A tryptophan on a strand of the ribosomal silencing factor RsfS, from Desulfomicrobiaceae, marks the site considered here, among nonpolar side chains and several acidic ones. A 63-residue minibinder is mutated against this target in steps, each compared with the best design so far, the incumbent. Every complex described is a computed model, and every binding outcome is a prediction rather than a measurement.

Target sequence: MENKMQEIVAWLDGKKGQDIVAMDVSGHTSLCDVVILVTALSARHAQAMAEDLGLYFRQHGWPVLGVEGMALGEWVLLDGGDVVVHVFVDEVRQRYNLEGMYAQAPRLWPRP

Starting binder: MAISLEEFVRRFRDLFERVKSGEIDFEIGKTLLRVFLISRPEEDLPDDVREEIREFRELYRSR

Predicted complex (target, then binder):
Amino acid sequence: MENKMQEIVAWLDGKKGQDIVAMDVSGHTSLCDVVILVTALSARHAQAMAEDLGLYFRQHGWPVLGVEGMALGEWVLLDGGDVVVHVFVDEVRQRYNLEGMYAQAPRLWPRP
Amino acid sequence: MAISLEEFVRRFRDLFERVKSGEIDFEIGKTLLRVFLISRPEEDLPDDVREEIREFRELYRSR
Repeated sequence: MENKMQEIVAWLDGKKGQDIVAMDVSGHTSLCDVVILVTALSARHAQAMAEDLGLYFRQHGWPVLGVEGMALGEWVLLDGGDVVVHVFVDEVRQRYNLEGMYAQAPRLWPRP
Repeated sequence: MAISLEEFVRRFRDLFERVKSGEIDFEIGKTLLRVFLISRPEEDLPDDVREEIREFRELYRSR
């Protein structure tokens, strides 16, 4: 999981993703181990990044169980099963504050 | 810590009302529902709450 998380974070950074955060949510649910948050520069950037992320997961043999929010592009969720990636425009990320929702989850990236 | 059942129900019902009123875009509403279900799986919910979730899903199928 640590290597998988680090690869995804590096990939997102290479795609110009901003403010990348990864959290260990395995204590919150058995459905998912890691949640990754990233800010996109625009809705079109979020859509492009999420599309490419789906291809990237498939190239590694990682599951893609579903994608939400692609049509609007302001908040795209890629459900990879053990890893869930959220791609937001900044306004939407701040408005819904998922980091606060997982405040007790250990931070995996960036290291505190 | 997972959200309590009571807190989940309160947040979900608030979400549902805001989506019906148009305050929250329906695509964002779907994403929020999936976030809630990641923190408390649907099989752990009472039957009445699961029925309300099915009603929410019917809204987006008509789009």

The binder presents mainly its second helix. Its Ile28, Thr31, Leu32 and Val35 gather around that target tryptophan, Trp75, while its Arg34 forms salt bridges with target Glu68 and Asp79. All mutations are in the binder.

Where p.Asp25Glu is made, predicted affinity is essentially preserved. Either acid rests against target Leu72 from this binder loop, so the extra methylene seems to add little. The starting design remains the incumbent.

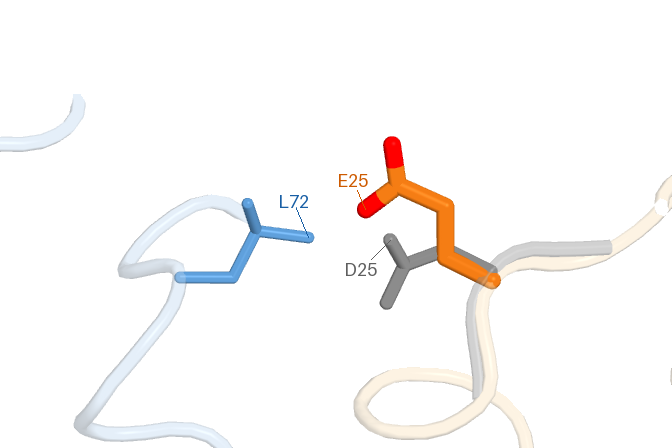
Mutation p.Asp25Glu beside target Leu72, with the old side chain gray, the new one orange and the target blue. Throughout, dashed lines are the polar contacts of just the one model drawn; some don't hold up in repeat predictions, and the text doesn't count them.

Here is the prediction for p.Arg34Lys: binding is about flat. Lysine keeps the contact with target Leu77 and the salt bridge to Asp79, but loses Glu68, which arginine's broader guanidinium group also reaches. That bridge appears dispensable here, though the mutation is not kept.

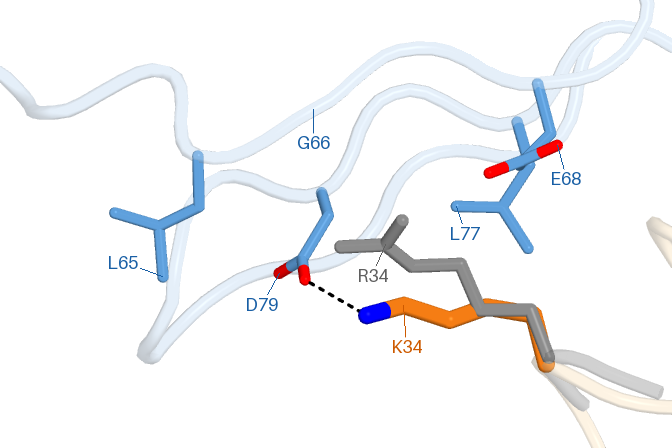
Mutation p.Arg34Lys with target Leu65, Gly66, Glu68, Leu77 and Asp79.

Swap in p.Ala2Pro + p.Ser39Leu and the design ends up a stronger predicted binder. Ser39 only grazes target His28 and Met101, whereas leucine settles against Met101 and Tyr102. Binder position 2 stays marginal, brushing target Gly27 as well as His28. Added nonpolar burial at 39 is the likelier cause, although neither mutation is tested alone. Both enter the incumbent.

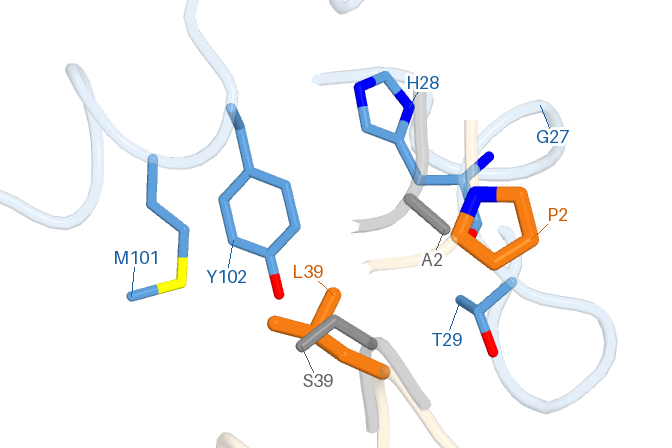
Mutations p.Ala2Pro + p.Ser39Leu with target Gly27, His28, Thr29, Met101 and Tyr102.

Where p.Glu27Phe is made, predicted affinity falls steeply. The glutamate lies against target Ala71 and Leu72, but the variant cannot be placed reliably. This target loop may accommodate a flexible polar chain more readily than a rigid ring. The incumbent stands.

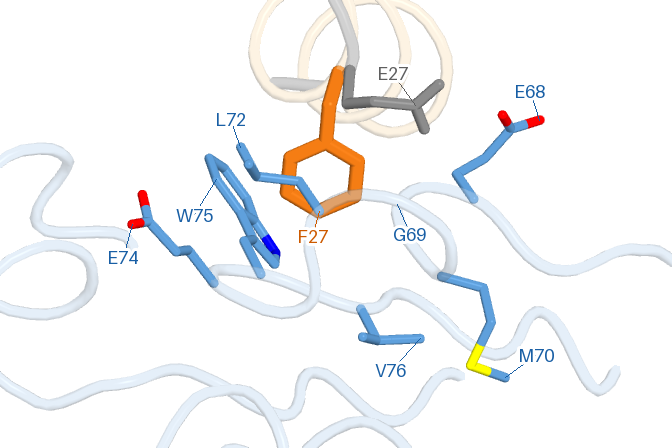
Mutation p.Glu27Phe, overlaid on the earlier design's pose, near target Glu68, Gly69, Leu72 and Trp75.

For p.Met1Leu + p.Thr31Tyr, the computed call is that binding is down. In the incumbent, Met1 shares a backbone hydrogen bond with target Gly27, and Thr31 sits against target Trp75 and Leu77. The variant has no dependable binding geometry, perhaps because tyrosine crowds that spot. The pair is discarded.

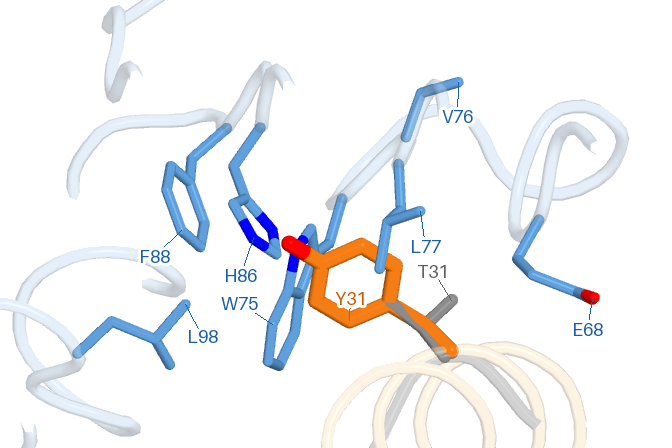
Mutation p.Thr31Tyr, overlaid on the earlier design's pose, near target Trp75, Leu77, His86 and Phe88.

Swap in p.Val35Glu and the binder is predicted to be far weaker. Valine touches target Trp75 and Met101; with glutamate, no convincing complex emerges. Burying a carboxylate among nonpolar groups probably costs hydration without compensation, and valine stays.

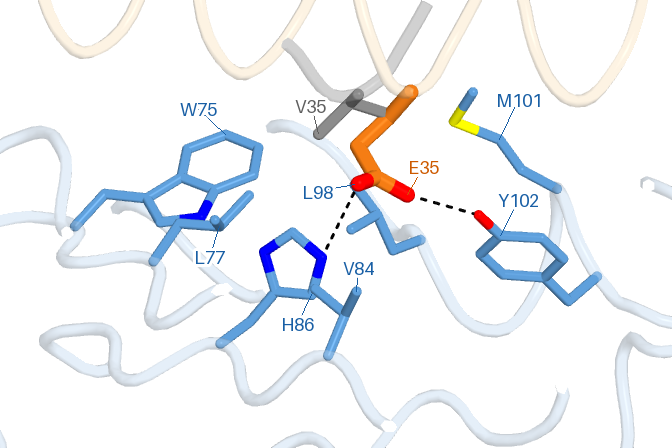
Mutation p.Val35Glu among target Trp75, Leu77, Leu98 and Met101.

Where p.Thr31Ser is made, expected affinity drops sharply. Serine keeps the hydroxyl but lacks threonine's methyl group, and the binder's placement becomes uncertain. The contact with target Trp75 and Leu77 therefore seems to depend on nonpolar bulk. Serine is rejected.

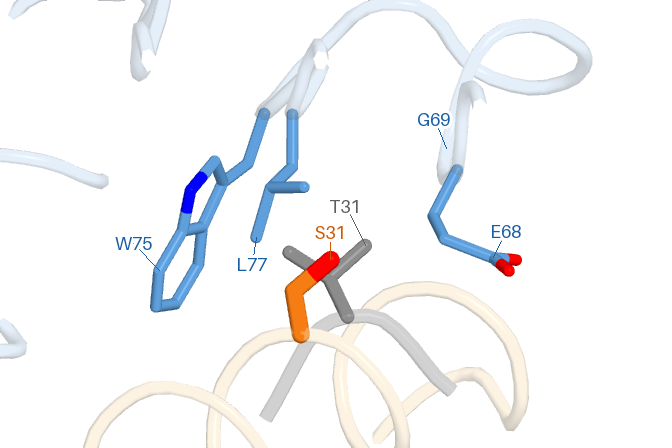
Mutation p.Thr31Ser with target Glu68, Gly69, Trp75 and Leu77.

Here is the prediction for p.Arg11Glu + p.Leu37Ser: binding is down. Position 11, in the binder's first helix, loses a faint contact with target Met101, while position 37 skims target Leu31 before and after. Binder Val35 also loses its hold on Met101, suggesting an indirect disturbance that cannot be assigned to either mutation. Neither is kept.

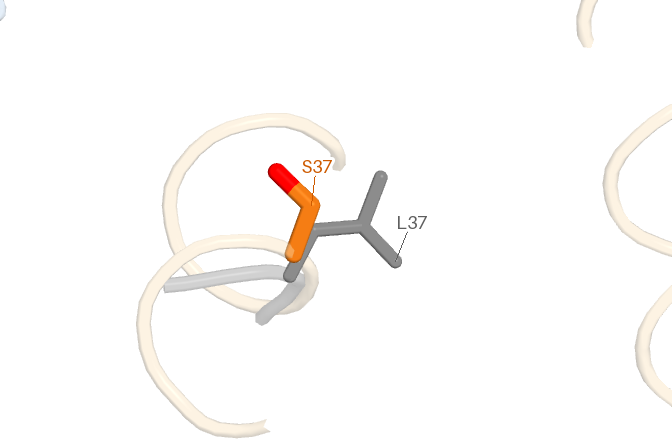
Mutation p.Leu37Ser, with no target residue near enough to draw.

Swap in p.Arg34Lys + p.Ile38Val and the modelled binder ends up much weaker. Ile38 contacts target Val84 and hydrogen-bonds through its backbone to target Thr29; the variant finds no trustworthy position. Since lysine alone is tolerated in the starting design, suspicion falls on the shorter valine, or on the combination. The incumbent is unchanged.

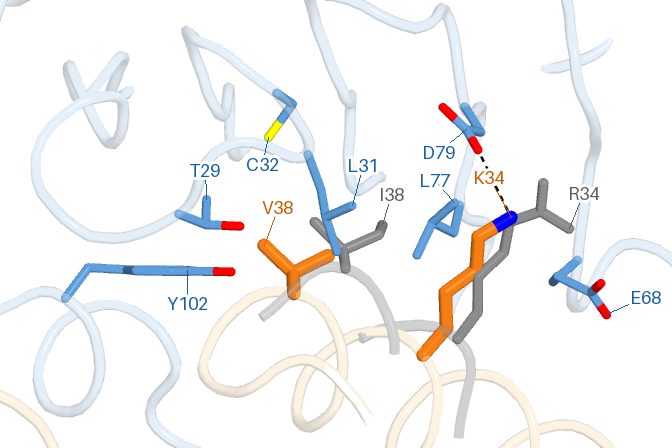
Mutations p.Arg34Lys + p.Ile38Val with target Thr29, Leu31, Glu68, Leu77 and Asp79.

Where p.Phe36Tyr + p.Ile38Leu is made, predicted affinity climbs. Leu38 retains the interactions with target Thr29 and Val84 and also reaches target Leu31. Tyr36 brushes target Met101, where the incumbent's phenylalanine makes no consistent contact. Leucine, branching farther from the backbone, may fit better than isoleucine or valine, but the gain belongs to the pair, and both are carried forward.

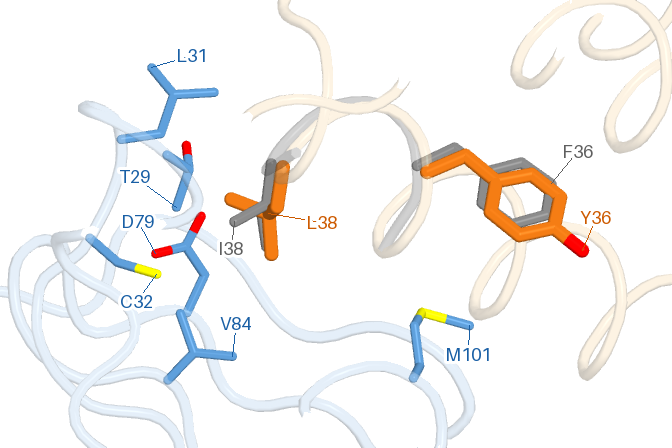
Mutations p.Phe36Tyr + p.Ile38Leu with target Thr29, Leu31, Val84 and Met101.

For p.Asp25Phe + p.Thr31Met, computed binding is far down. The original residues touch target Leu72 and the Trp75–Leu77 surface, respectively, but the new complex is too uncertain to interpret. Methionine may be too long for position 31, though phenylalanine could also be responsible. Both are dropped.

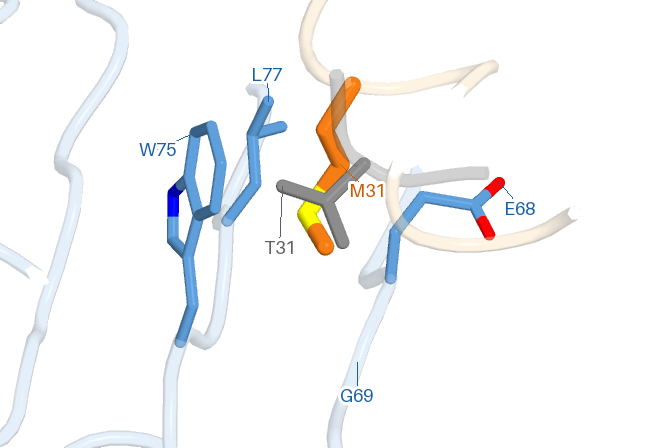
Mutation p.Thr31Met with target Glu68, Gly69, Trp75 and Leu77.

Swap in p.Lys30Arg + p.Ile53Val and the result is a weaker predicted binder. Arg30 turns a glancing contact with target Glu68 into a salt bridge, while position 53, in the third helix, has no lasting target contact in either form. Binder Glu27 gains contact with target Gly69 and a hydrogen bond to the Leu72 backbone, and binder Tyr36 closes onto target Met101. However, binder Met1 loses its hydrogen bond to target Gly27. These mostly added contacts do not explain the decline, and the incumbent holds.

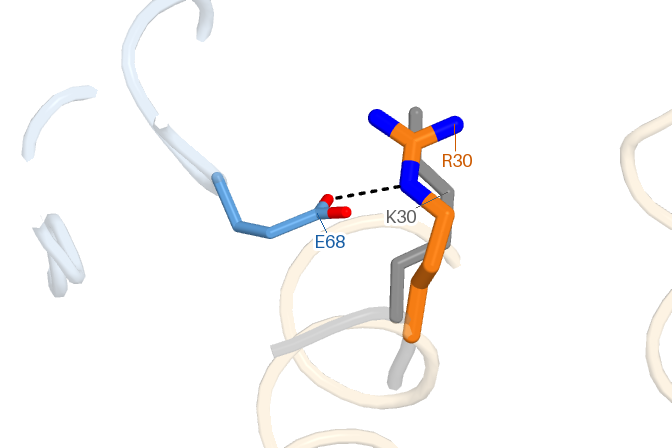
Mutation p.Lys30Arg beside target Glu68.

Where p.Thr31Val is made, modelled affinity rises. Valine replaces threonine's hydroxyl with a methyl, keeping target Trp75 and Leu77 and adding contact with Glu68. A compact, branched, nonpolar residue seems to suit this spot, consistent with the losses for serine and for the pairs containing tyrosine or methionine. Val31 joins the incumbent.

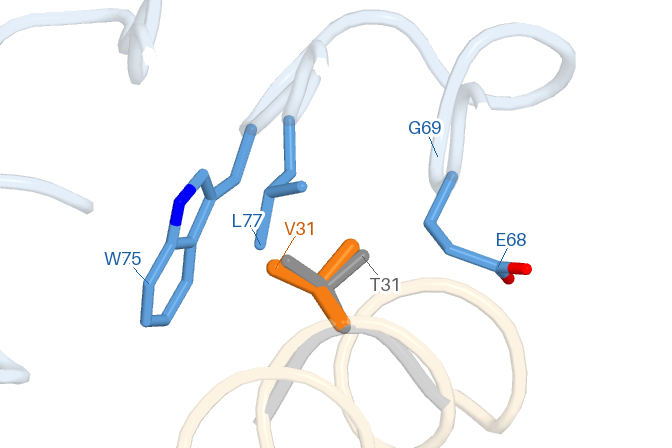
Mutation p.Thr31Val with target Glu68, Gly69, Trp75 and Leu77.

Here is the prediction for p.Glu23Val + p.Ile28Trp: binding is sharply down. Loop position 23 engages the target in neither form. Ile28 nestles among target Leu72, Trp75 and Tyr96; tryptophan keeps only Tyr96 and meets target Glu74, Val92 and Arg95 instead. Leaving Leu72 and Trp75 plausibly outweighs these contacts and a new backbone hydrogen bond from binder Met1 to target His28. The pair is rejected.

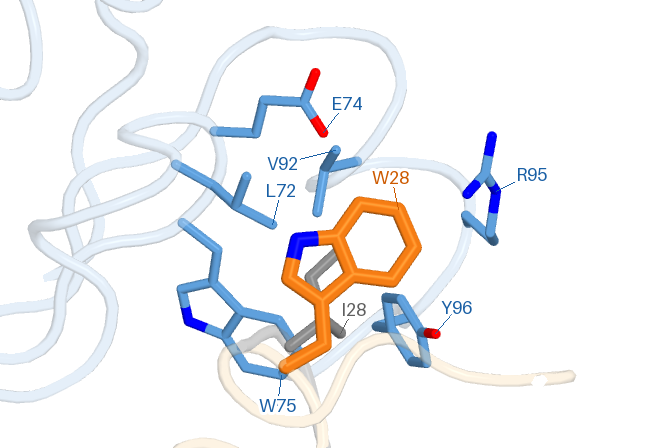
Mutation p.Ile28Trp with target Leu72, Glu74, Trp75, Val92, Arg95 and Tyr96.

Swap in p.Phe26Pro + p.Pro41Ala and the binder is expected to be stronger. Position 26 makes no persistent target contact, and loop position 41 leans on target Leu31 either way, so the contacts offer no explanation. Proline is often well suited to the start of a helix, where residue 26 lies, making a conformational effect possible. Both mutations are adopted.

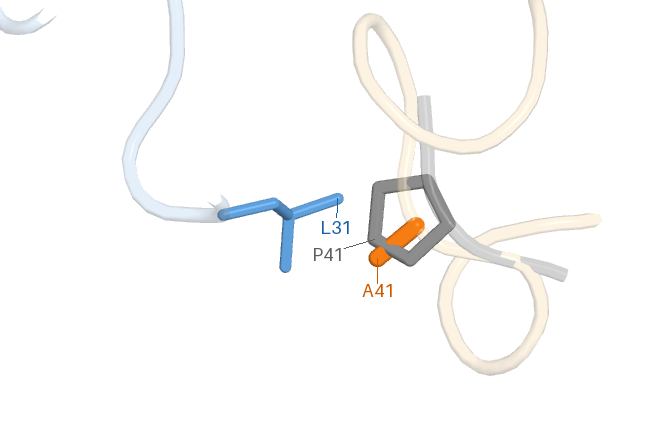
Mutation p.Pro41Ala beside target Leu31.

Where p.Glu27Asp + p.Glu42Ile is made, predicted affinity plunges. Asp27 keeps target Ala71 and Leu72, adding Gly69 and a hydrogen bond to the Leu72 backbone; loop position 42 remains without a regular target partner. Binder Leu38 gains contact with target Leu31, but binder Val35 loses target Met101. The shorter acid may shift the helix, although the cause is unresolved. Neither mutation is retained.

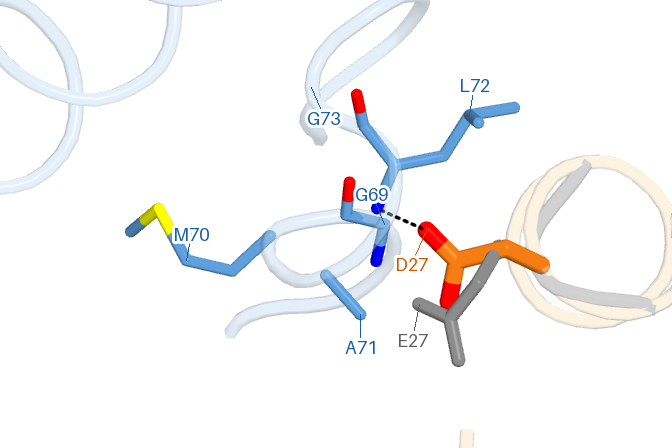
Mutation p.Glu27Asp with target Gly69, Met70, Ala71, Leu72 and Gly73.

The best design overall carries p.Ala2Pro + p.Phe26Pro + p.Thr31Val + p.Phe36Tyr + p.Ile38Leu + p.Ser39Leu + p.Pro41Ala. It is predicted to bind far better than the starting design, with a confidently modelled interface.

Final binder: MPISLEEFVRRFRDLFERVKSGEIDPEIGKVLLRVYLLLRAEEDLPDDVREEIREFRELYRSR

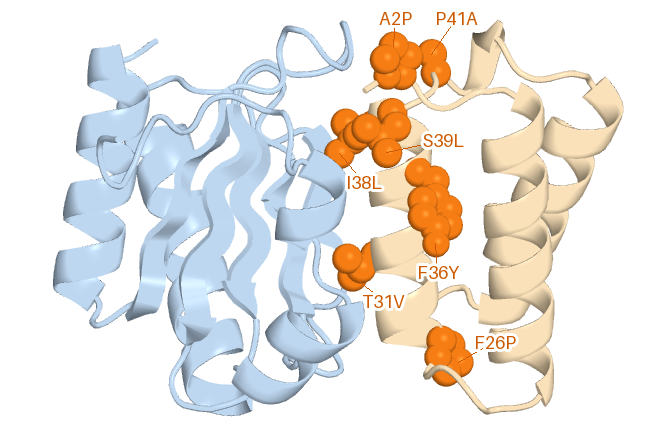
The whole final complex, with the target pale blue, the binder pale orange and side chains that differ from the start as orange spheres.

The predictions favor a binder helix that presents aliphatic side chains around target Trp75: Ile28, Val31, Leu32 and Val35. Valine at 31 is the clearest preference, since its gain is isolated. Leucines at 38 and 39, each introduced with a partner mutation, carry this face across target Val84, Met101 and Tyr102. At the margins, the models accept either acid at binder position 25 and retain glutamate at 27, both beside target Leu72, with a positive residue at 34 facing target Asp79.

They disfavor a negative charge at binder position 35, serine at 31 and phenylalanine at 27. With less certainty, because the mutations come in pairs, they also disfavor large residues at 28 or 31 and shorter ones at 27 or 38. Extra polar contacts at the rim do not by themselves ensure better predicted binding; a close nonpolar fit around the target's tryptophan is the more dependable guide.